A minibinder against a MarR family transcriptional regulator

The starting design is a helical minibinder of 79 residues, set against a MarR family winged helix-turn-helix transcriptional regulator from Roseobacteraceae. All structures here are computed, and every effect on binding is a judgement drawn from the predicted interface, not a measurement.

Target sequence: MPDSHSSADNRAFFGPEDPDISYSRVWFYLLKSQRKFFPRFAQALKKVGINDPVWYEIIWELEKAGEHGKLMGELQEQLLLPQYALSRHVSRLEETGLVRREYIADGRRKQVLFLTEAGIGKHDEIWPIYLDALVKELSPLMSQDEAYDLARRMIKFLP

Starting binder: VAERIFQLFKAEFARFFGEEADEDDLRELLEAQAGSTERARALREALRERLPPEYFVFADQFLRSYFVLARALRREVDA

Backbone model:
Amino acid sequence: MPDSHSSADNRAFFGPEDPDISYSRVWFYLLKSQRKFFPRFAQALKKVGINDPVWYEIIWELEKAGEHGKLMGELQEQLLLPQYALSRHVSRLEETGLVRREYIADGRRKQVLFLTEAGIGKHDEIWPIYLDALVKELSPLMSQDEAYDLARRMIKFLP
Amino acid sequence: VAERIFQLFKAEFARFFGEEADEDDLRELLEAQAGSTERARALREALRERLPPEYFVFADQFLRSYFVLARALRREVDA
Repeated sequence: MPDSHSSADNRAFFGPEDPDISYSRVWFYLLKSQRKFFPRFAQALKKVGINDPVWYEIIWELEKAGEHGKLMGELQEQLLLPQYALSRHVSRLEETGLVRREYIADGRRKQVLFLTEAGIGKHDEIWPIYLDALVKELSPLMSQDEAYDLARRMIKFLP
Repeated sequence: VAERIFQLFKAEFARFFGEEADEDDLRELLEAQAGSTERARALREALRERLPPEYFVFADQFLRSYFVLARALRREVDA
């Protein structure tokens, strides 16, 4: 017996046989979406000397910290990165002249990170390019209202 | 400058969440998120006791989008 398909997506999504498959759809679509979009966003960022999107996240956190800077440990917690990966990114950002560090002489060698003058100007250069890349990839797929609805749901995943 | 960025924040908040929040809470949230001092950090911790976590994530993204105004607000709040 053919059924009306006016609500087929809803029925499939809330099917009585396996309602938990809905969570697997969320995870696997996120995973594939990241793999699809990440290279495209990363390529846009490389045009302005940002070799990894994590560099932009570091720059933004240090922009927020202003003249007070940010402890390496605080940055690690905020970015959810292993210490070795963050340390490597910071060293490369130092080599490019965007970030500098100072050591606290307290026996534990705590590091405070700052943007250099070149690093501050870098955020102003990066964000419009990054946003343009995001808009180009996402706006054909969803309206602004749909993007807000998706973002409102996803914000609950974050700390 | 502070009032202008706050009116933008309030409007964007209402559009994103589909709800209004207490104006004093929103003003404190915006200033705490924009500030870089220990006072701002302490205010953020106090607000986390009574505001949903997603409000703080939203505020960070707002400041990222309006980064020129956010920078100006930080200077005022930190002063």

The binder's first helix lays R15 and F16 against the target's C-terminal helix, around Y148, while its fourth helix reaches the target's I155, Y56 and W60. Its fifth helix rests F67 on the target's W127 and offers R71 and R74 to the acidic target residues E63 and D124. Each variant edits the baseline, the best binder so far.

1. S36→N changes a loop residue resting on the target's A65, and R64→Y replaces a helix 4 arginine that hydrogen bonds to the target's Y56 and packs on W60 and W127. Our model suggests that the pair hinders recognition. N36 gains a hydrogen bond to the target's A65 backbone. Y64 packs among the same aromatics but makes no bond to Y56, and the binder's D60 loses its bond to the target's W60, so added ring surface may not repay lost polar contacts.

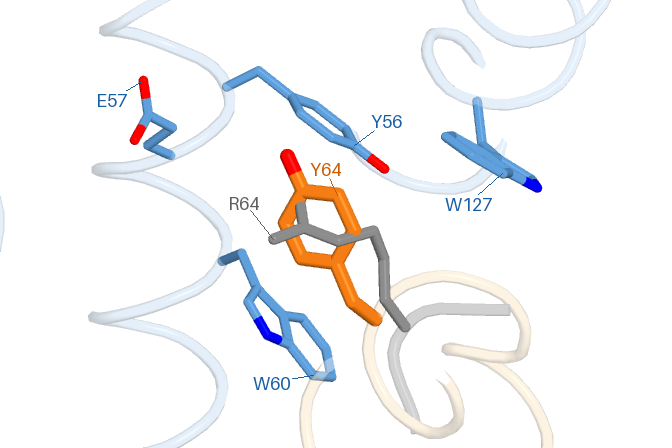
R64→Y beside target Y56, W60 and W127, with the old side chain gray, the new one orange and target residues blue. These views use one predicted model apiece and draw its polar contacts as dashes; only those that persist from model to model count as bonds in the text.

2. R15→E reverses a charge that pairs with the target's D145 beside Y148, and R74→M removes a salt bridge and a backbone hydrogen bond to the target's E63. The predicted binding outlook is strongly negative. No reliable pose emerges, plausibly because both edits withdraw positive charge from acidic partners.

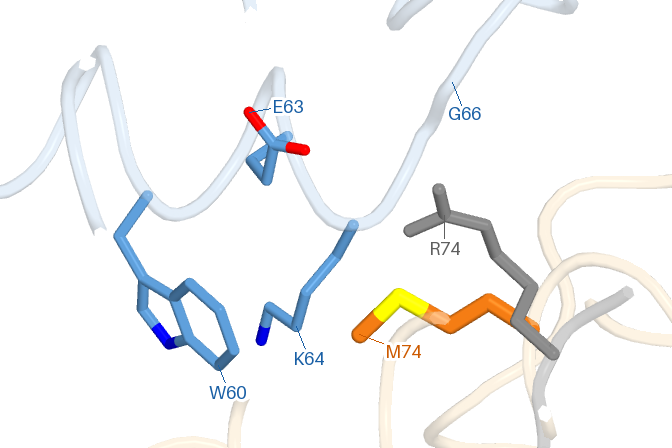
R74→M with target W60, E63, K64 and G66.

3. D24→R in helix 2 and V68→R in helix 5 replace residues with no consistent target contact. Predicted binding rises, and this variant becomes the baseline. R24 still has no stable partner, but R68 forms a salt bridge with the target's D124. That bridge is the likelier source of the gain, which comes even as the binder's R64 loses its bond to Y56 and its packing on W127.

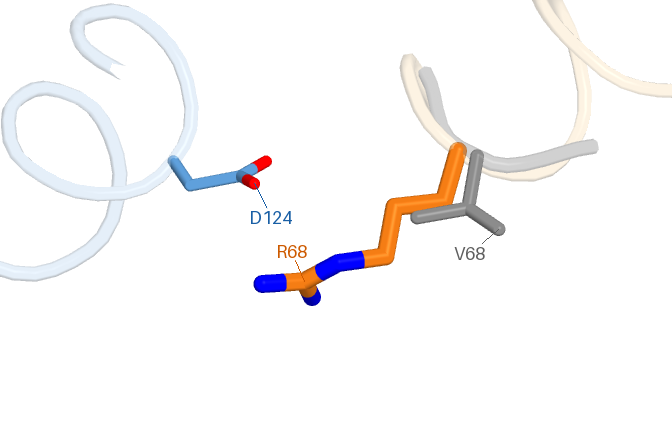
V68→R with target D124.

4. F16→V shrinks a ring seated among the target's Y148, A151, R152 and I155. With it come R24→E, away from the interface, and R64→M, at a position packing on the target's Y56 and W60. The modelled binder becomes far less sticky toward the target. It has no dependable pose to inspect, though valine is probably too small to fill the ring's place.

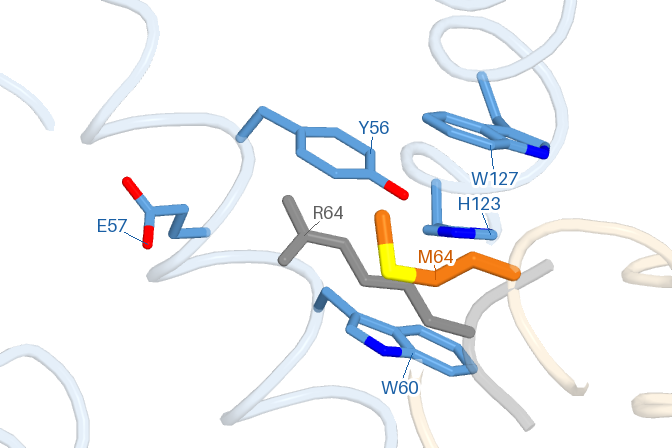
R64→M with target Y56, W60, H123 and W127.

5. L63→F enlarges a residue lying on the target's W60, and F67→L removes a ring packed on the target's H123, D124 and W127. Grafting these onto the baseline is predicted to loosen its grip. F63 stays on W60, while L67 leaves D124 and W127 for W60 and E63, keeping H123. The binder's R41 also loses its salt bridge to the target's E74, and its E12 a hydrogen bond to Y148, which suggests a costly shift in seating.

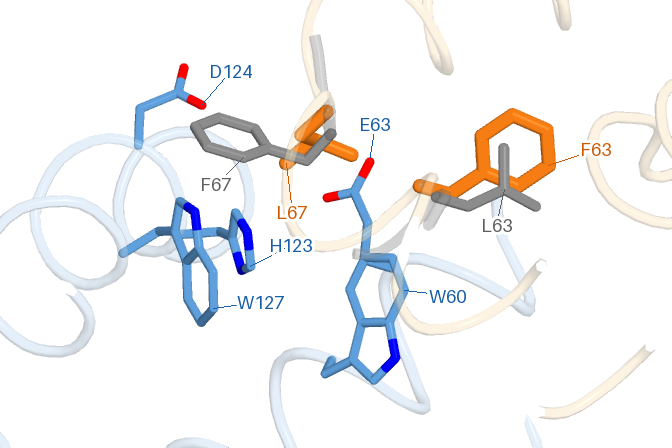
F67→L and L63→F with target W60, E63, H123, D124 and W127.

6. R64→Q alters the residue on the target's Y56 and W60, S65→E one that grazes the target's W127, and Y66→N a loop residue without a regular partner. The model suggests that together they enhance recognition, and all three are carried forward. Q64 restores the hydrogen bond to Y56 while keeping its packing, E65 settles against W127, and N66 remains unengaged. The gain may reflect how well long polar side chains suit aromatics that offer both flat faces and hydrogen bonding groups.

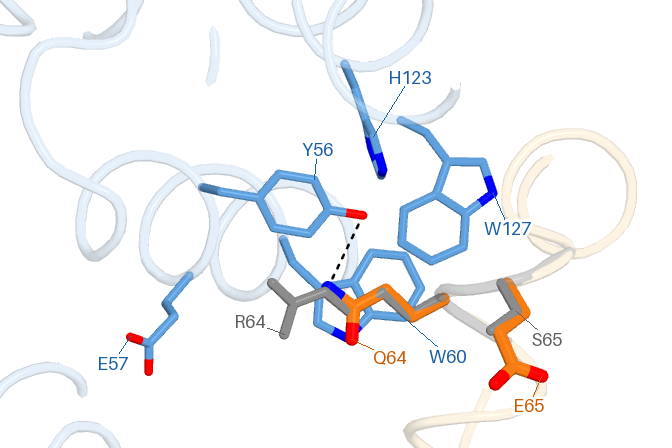
R64→Q and S65→E with target Y56, W60, H123 and W127.

7. E54→T shortens a helix 4 residue lying on the target's I155, and R68→S replaces an arginine paired with the target's D124. The computed outlook for binding is sharply negative. T54 still touches I155 and adds K156, whereas S68 holds no lasting contact. The lost bridge may contribute, as may threonine's poorer fit to a helix, but the two edits cannot be separated.

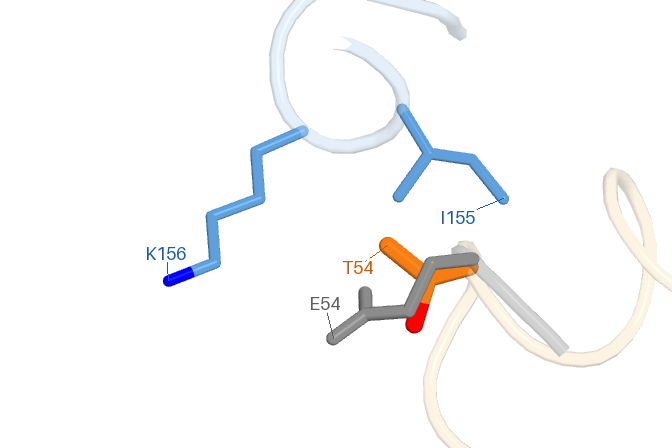
E54→T with target I155 and K156.

8. G18→Q changes a loop residue free of stable contacts, P53→A one that skims the target's P159, and F67→S the ring on the target's H123, D124 and W127. Predicted binding falls below the baseline. Q18 packs on the target's R152, and A53 still only skims P159. S67 leaves W127, touches W60 and hydrogen bonds to H123 and D124. These contacts do not clearly explain the decline; losing glycine's flexibility or proline's rigidity might.

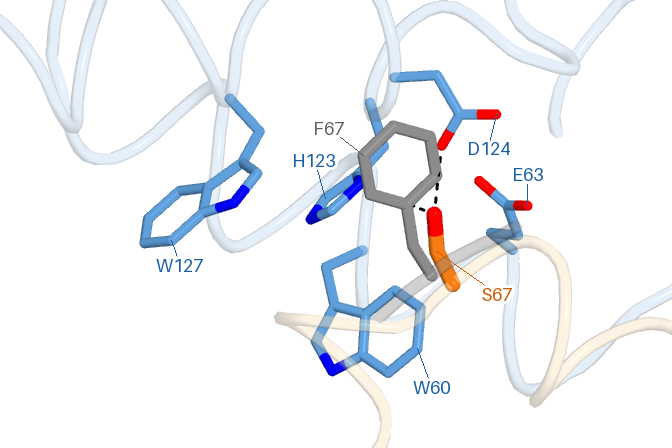
F67→S with target W60, H123, D124 and W127.

9. G18→Q returns with A40→S in helix 3 and R75→K in helix 5, all at positions lacking a persistent target contact. In the model, the binder is much less sticky and finds no convincing pose. Contacts offer no explanation, although both variants with Q18 fare poorly, so the loop may need glycine.

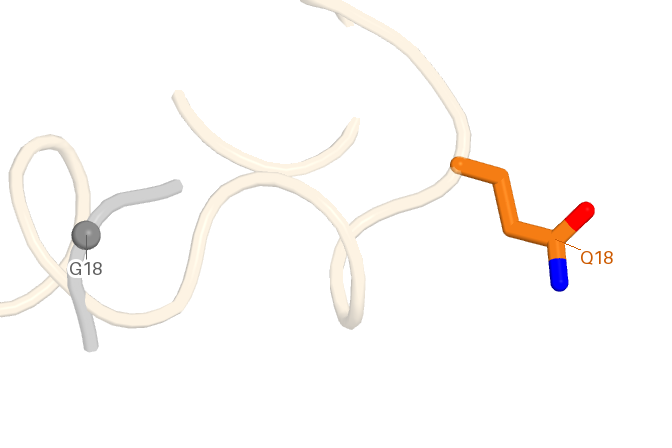
G18→Q laid onto the earlier design's pose, with no target residue close enough to be drawn.

10. R15→E replaces an arginine that now packs on and hydrogen bonds to the target's Y148, while R71→M replaces one that bridges the target's E63 and D124 and bonds to the I120 backbone. Adding both is expected to loosen the grip greatly. E15 only brushes the target's R152, and the binder's E12 also leaves Y148. M71 merely packs on E63, suggesting that length without charge is not enough between these acids.

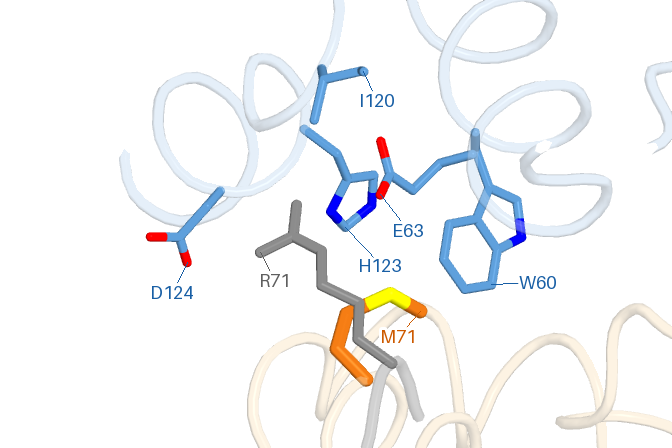
R71→M with target E63, I120 and D124.

11. Q64→R changes the glutamine bonded to the target's Y56 and packed on W60, and R68→S again replaces the partner of the target's D124. Our model suggests that recognition is essentially unaffected, and the baseline stays. R64 keeps the packing without the hydrogen bond, and S68 is unengaged, while the binder's R74 gains a salt bridge to the target's E63 that may compensate. The R68 bridge thus seems dispensable here, which turns suspicion in variant 7 toward T54.

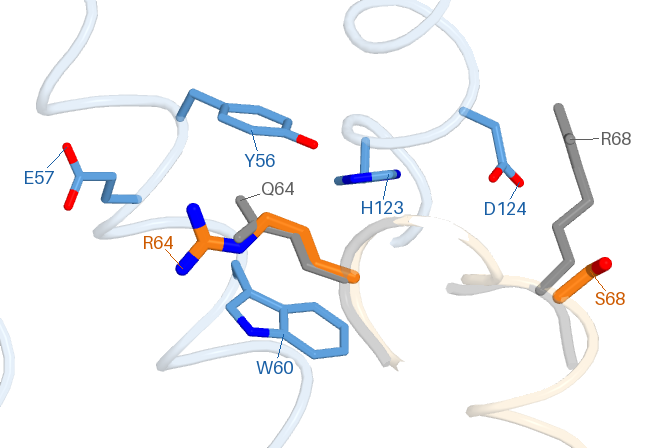
Q64→R and R68→S with target Y56, W60, H123 and D124.

12. F6→L changes a helix 1 residue outside the interface, and F67→S again replaces the ring on the target's H123, D124 and W127. The predicted outlook is positive, and this becomes the baseline. L6 stays clear of the target. S67 hydrogen bonds to H123 and D124 and touches W60, and the binder's Q64 and R68 gain contacts with H123 and D124, respectively. A small hydroxyl may let these neighbours draw closer. Since variant 8 also has S67, its decline more likely arises from Q18 or A53, unless L6 supplies the benefit here.

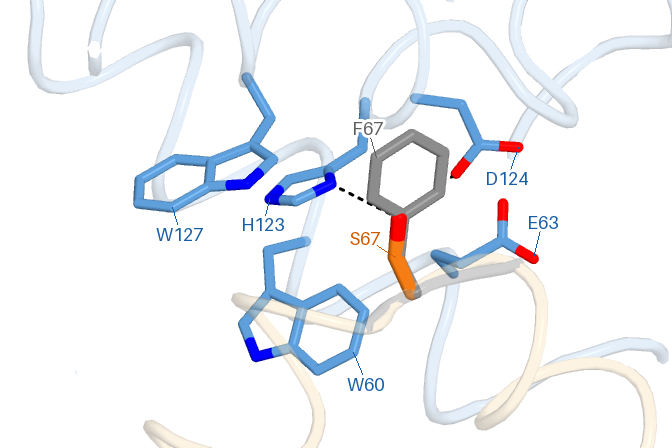
F67→S with target W60, H123, D124 and W127.

13. A34→L enlarges a residue just reaching the target's K64, D60→R reverses the charge paired with that lysine, and R71→E reverses the charge between the target's E63 and D124. Computed binding drops steeply. No trustworthy pose remains, probably because both reversals would turn attraction into repulsion.

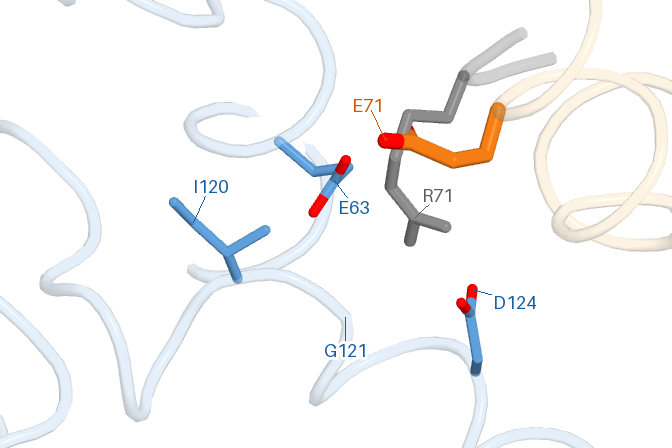
R71→E laid onto the earlier design's pose, with target E63, I120, G121 and D124.

14. E54→P replaces the residue on the target's I155, and E65→R one that packs on the target's W127 and makes a backbone hydrogen bond with it. These edits render the modelled binder far less sticky. Both new residues keep their packing, but the bond to W127 disappears and the binder's E12 leaves the target's Y148. A second proline directly after the binder's P53 may distort helix 4, though R65 could equally be responsible.

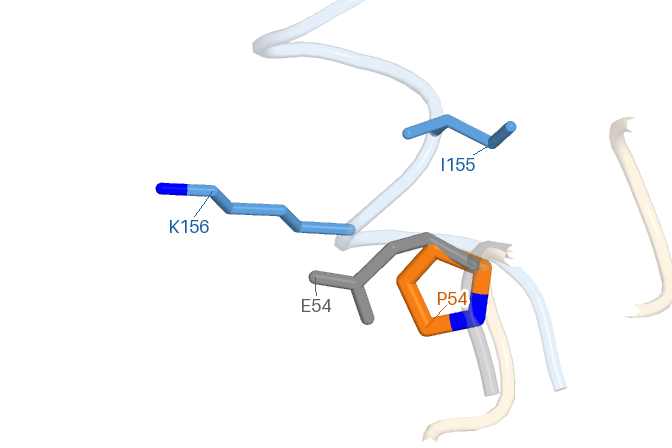
E54→P with target I155 and K156.

15. R71→A removes the salt bridges to the target's E63 and D124, and R74→H replaces an arginine that grips E63 and packs on the target's G66. Grafted onto the baseline, they are predicted to weaken its hold severely. A71 has no stable contact, and H74 scarcely reaches the target's K64. Both likely lack the reach and positive charge that this acidic patch favors.

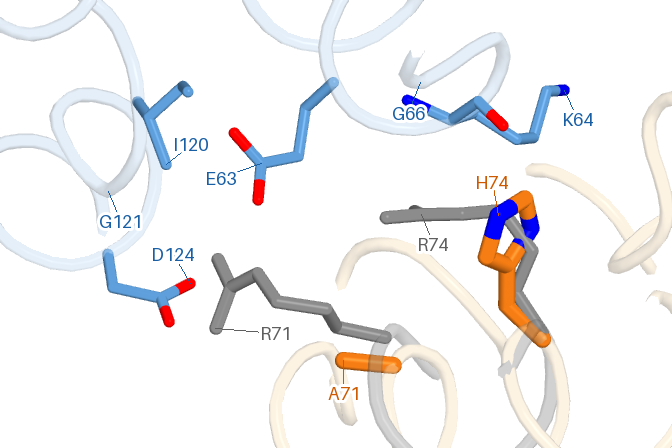
R74→H and R71→A with target E63, K64, G66 and D124.

16. F16→Y adds a hydroxyl to the ring among the target's Y148, A151, R152 and I155, and L63→G strips away a side chain lying on the target's W60. The model suggests that recognition is greatly hindered. Y16 keeps its packing and hydrogen bonds to the target backbone at A151 and R152. G63 hardly meets W60, and the binder's S67 leaves it too. Lost cover on the tryptophan and a helix weakened by glycine are plausible causes, though Y16 is not cleared.

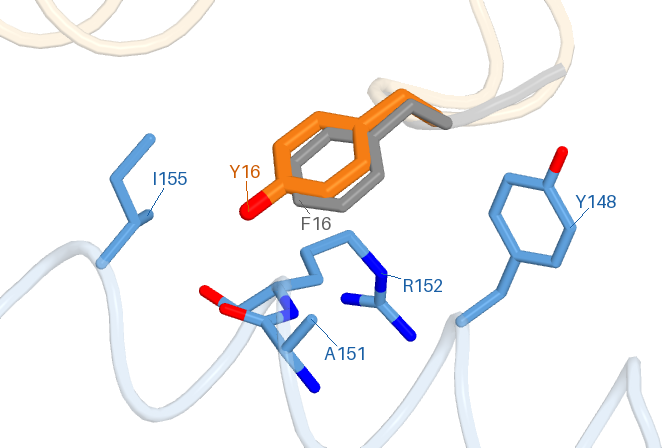
F16→Y with target Y148, A151, R152 and I155.

Variant 12 is the overall best, with a confidently modelled interface and far better predicted binding than the start. It carries F6→L, D24→R, R64→Q, S65→E, Y66→N, F67→S and V68→R.

Final binder: VAERILQLFKAEFARFFGEEADERDLRELLEAQAGSTERARALREALRERLPPEYFVFADQFLQENSRLARALRREVDA

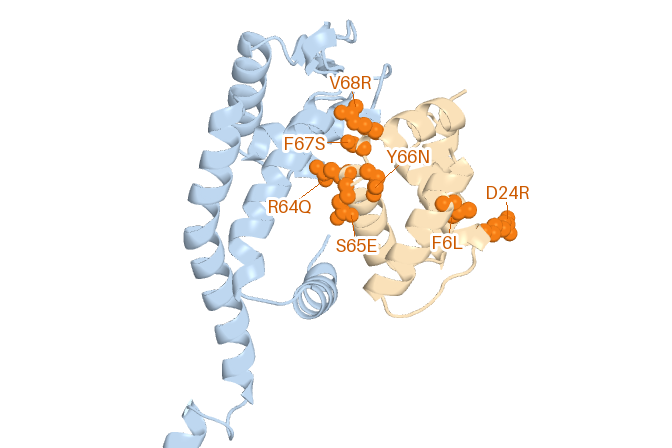
The final complex, with the target pale blue, the binder pale orange and side chains that differ from the start as orange spheres.

Because edits always come in groups, the preferences of single positions are inferences. The predictions most consistently favor long, positive side chains facing the target's acids: binder R71 and R74 at E63 and D124, and R15 by D145 and Y148. R68 adds a further, less essential bridge to D124, and the binder's D60 complements the target's K64. For packing, they favor binder F16 against the target's C-terminal helix, E54 on I155 and L63 on W60. Around the target's H123, D124 and W127, they favor a polar set of binder residues, Q64, E65 and S67. They weigh against neutralizing or reversing the paired charges at binder positions 15, 60, 71 and 74, shrinking F16 or L63, placing tyrosine or methionine at 64, and replacing E54 or the loop's G18.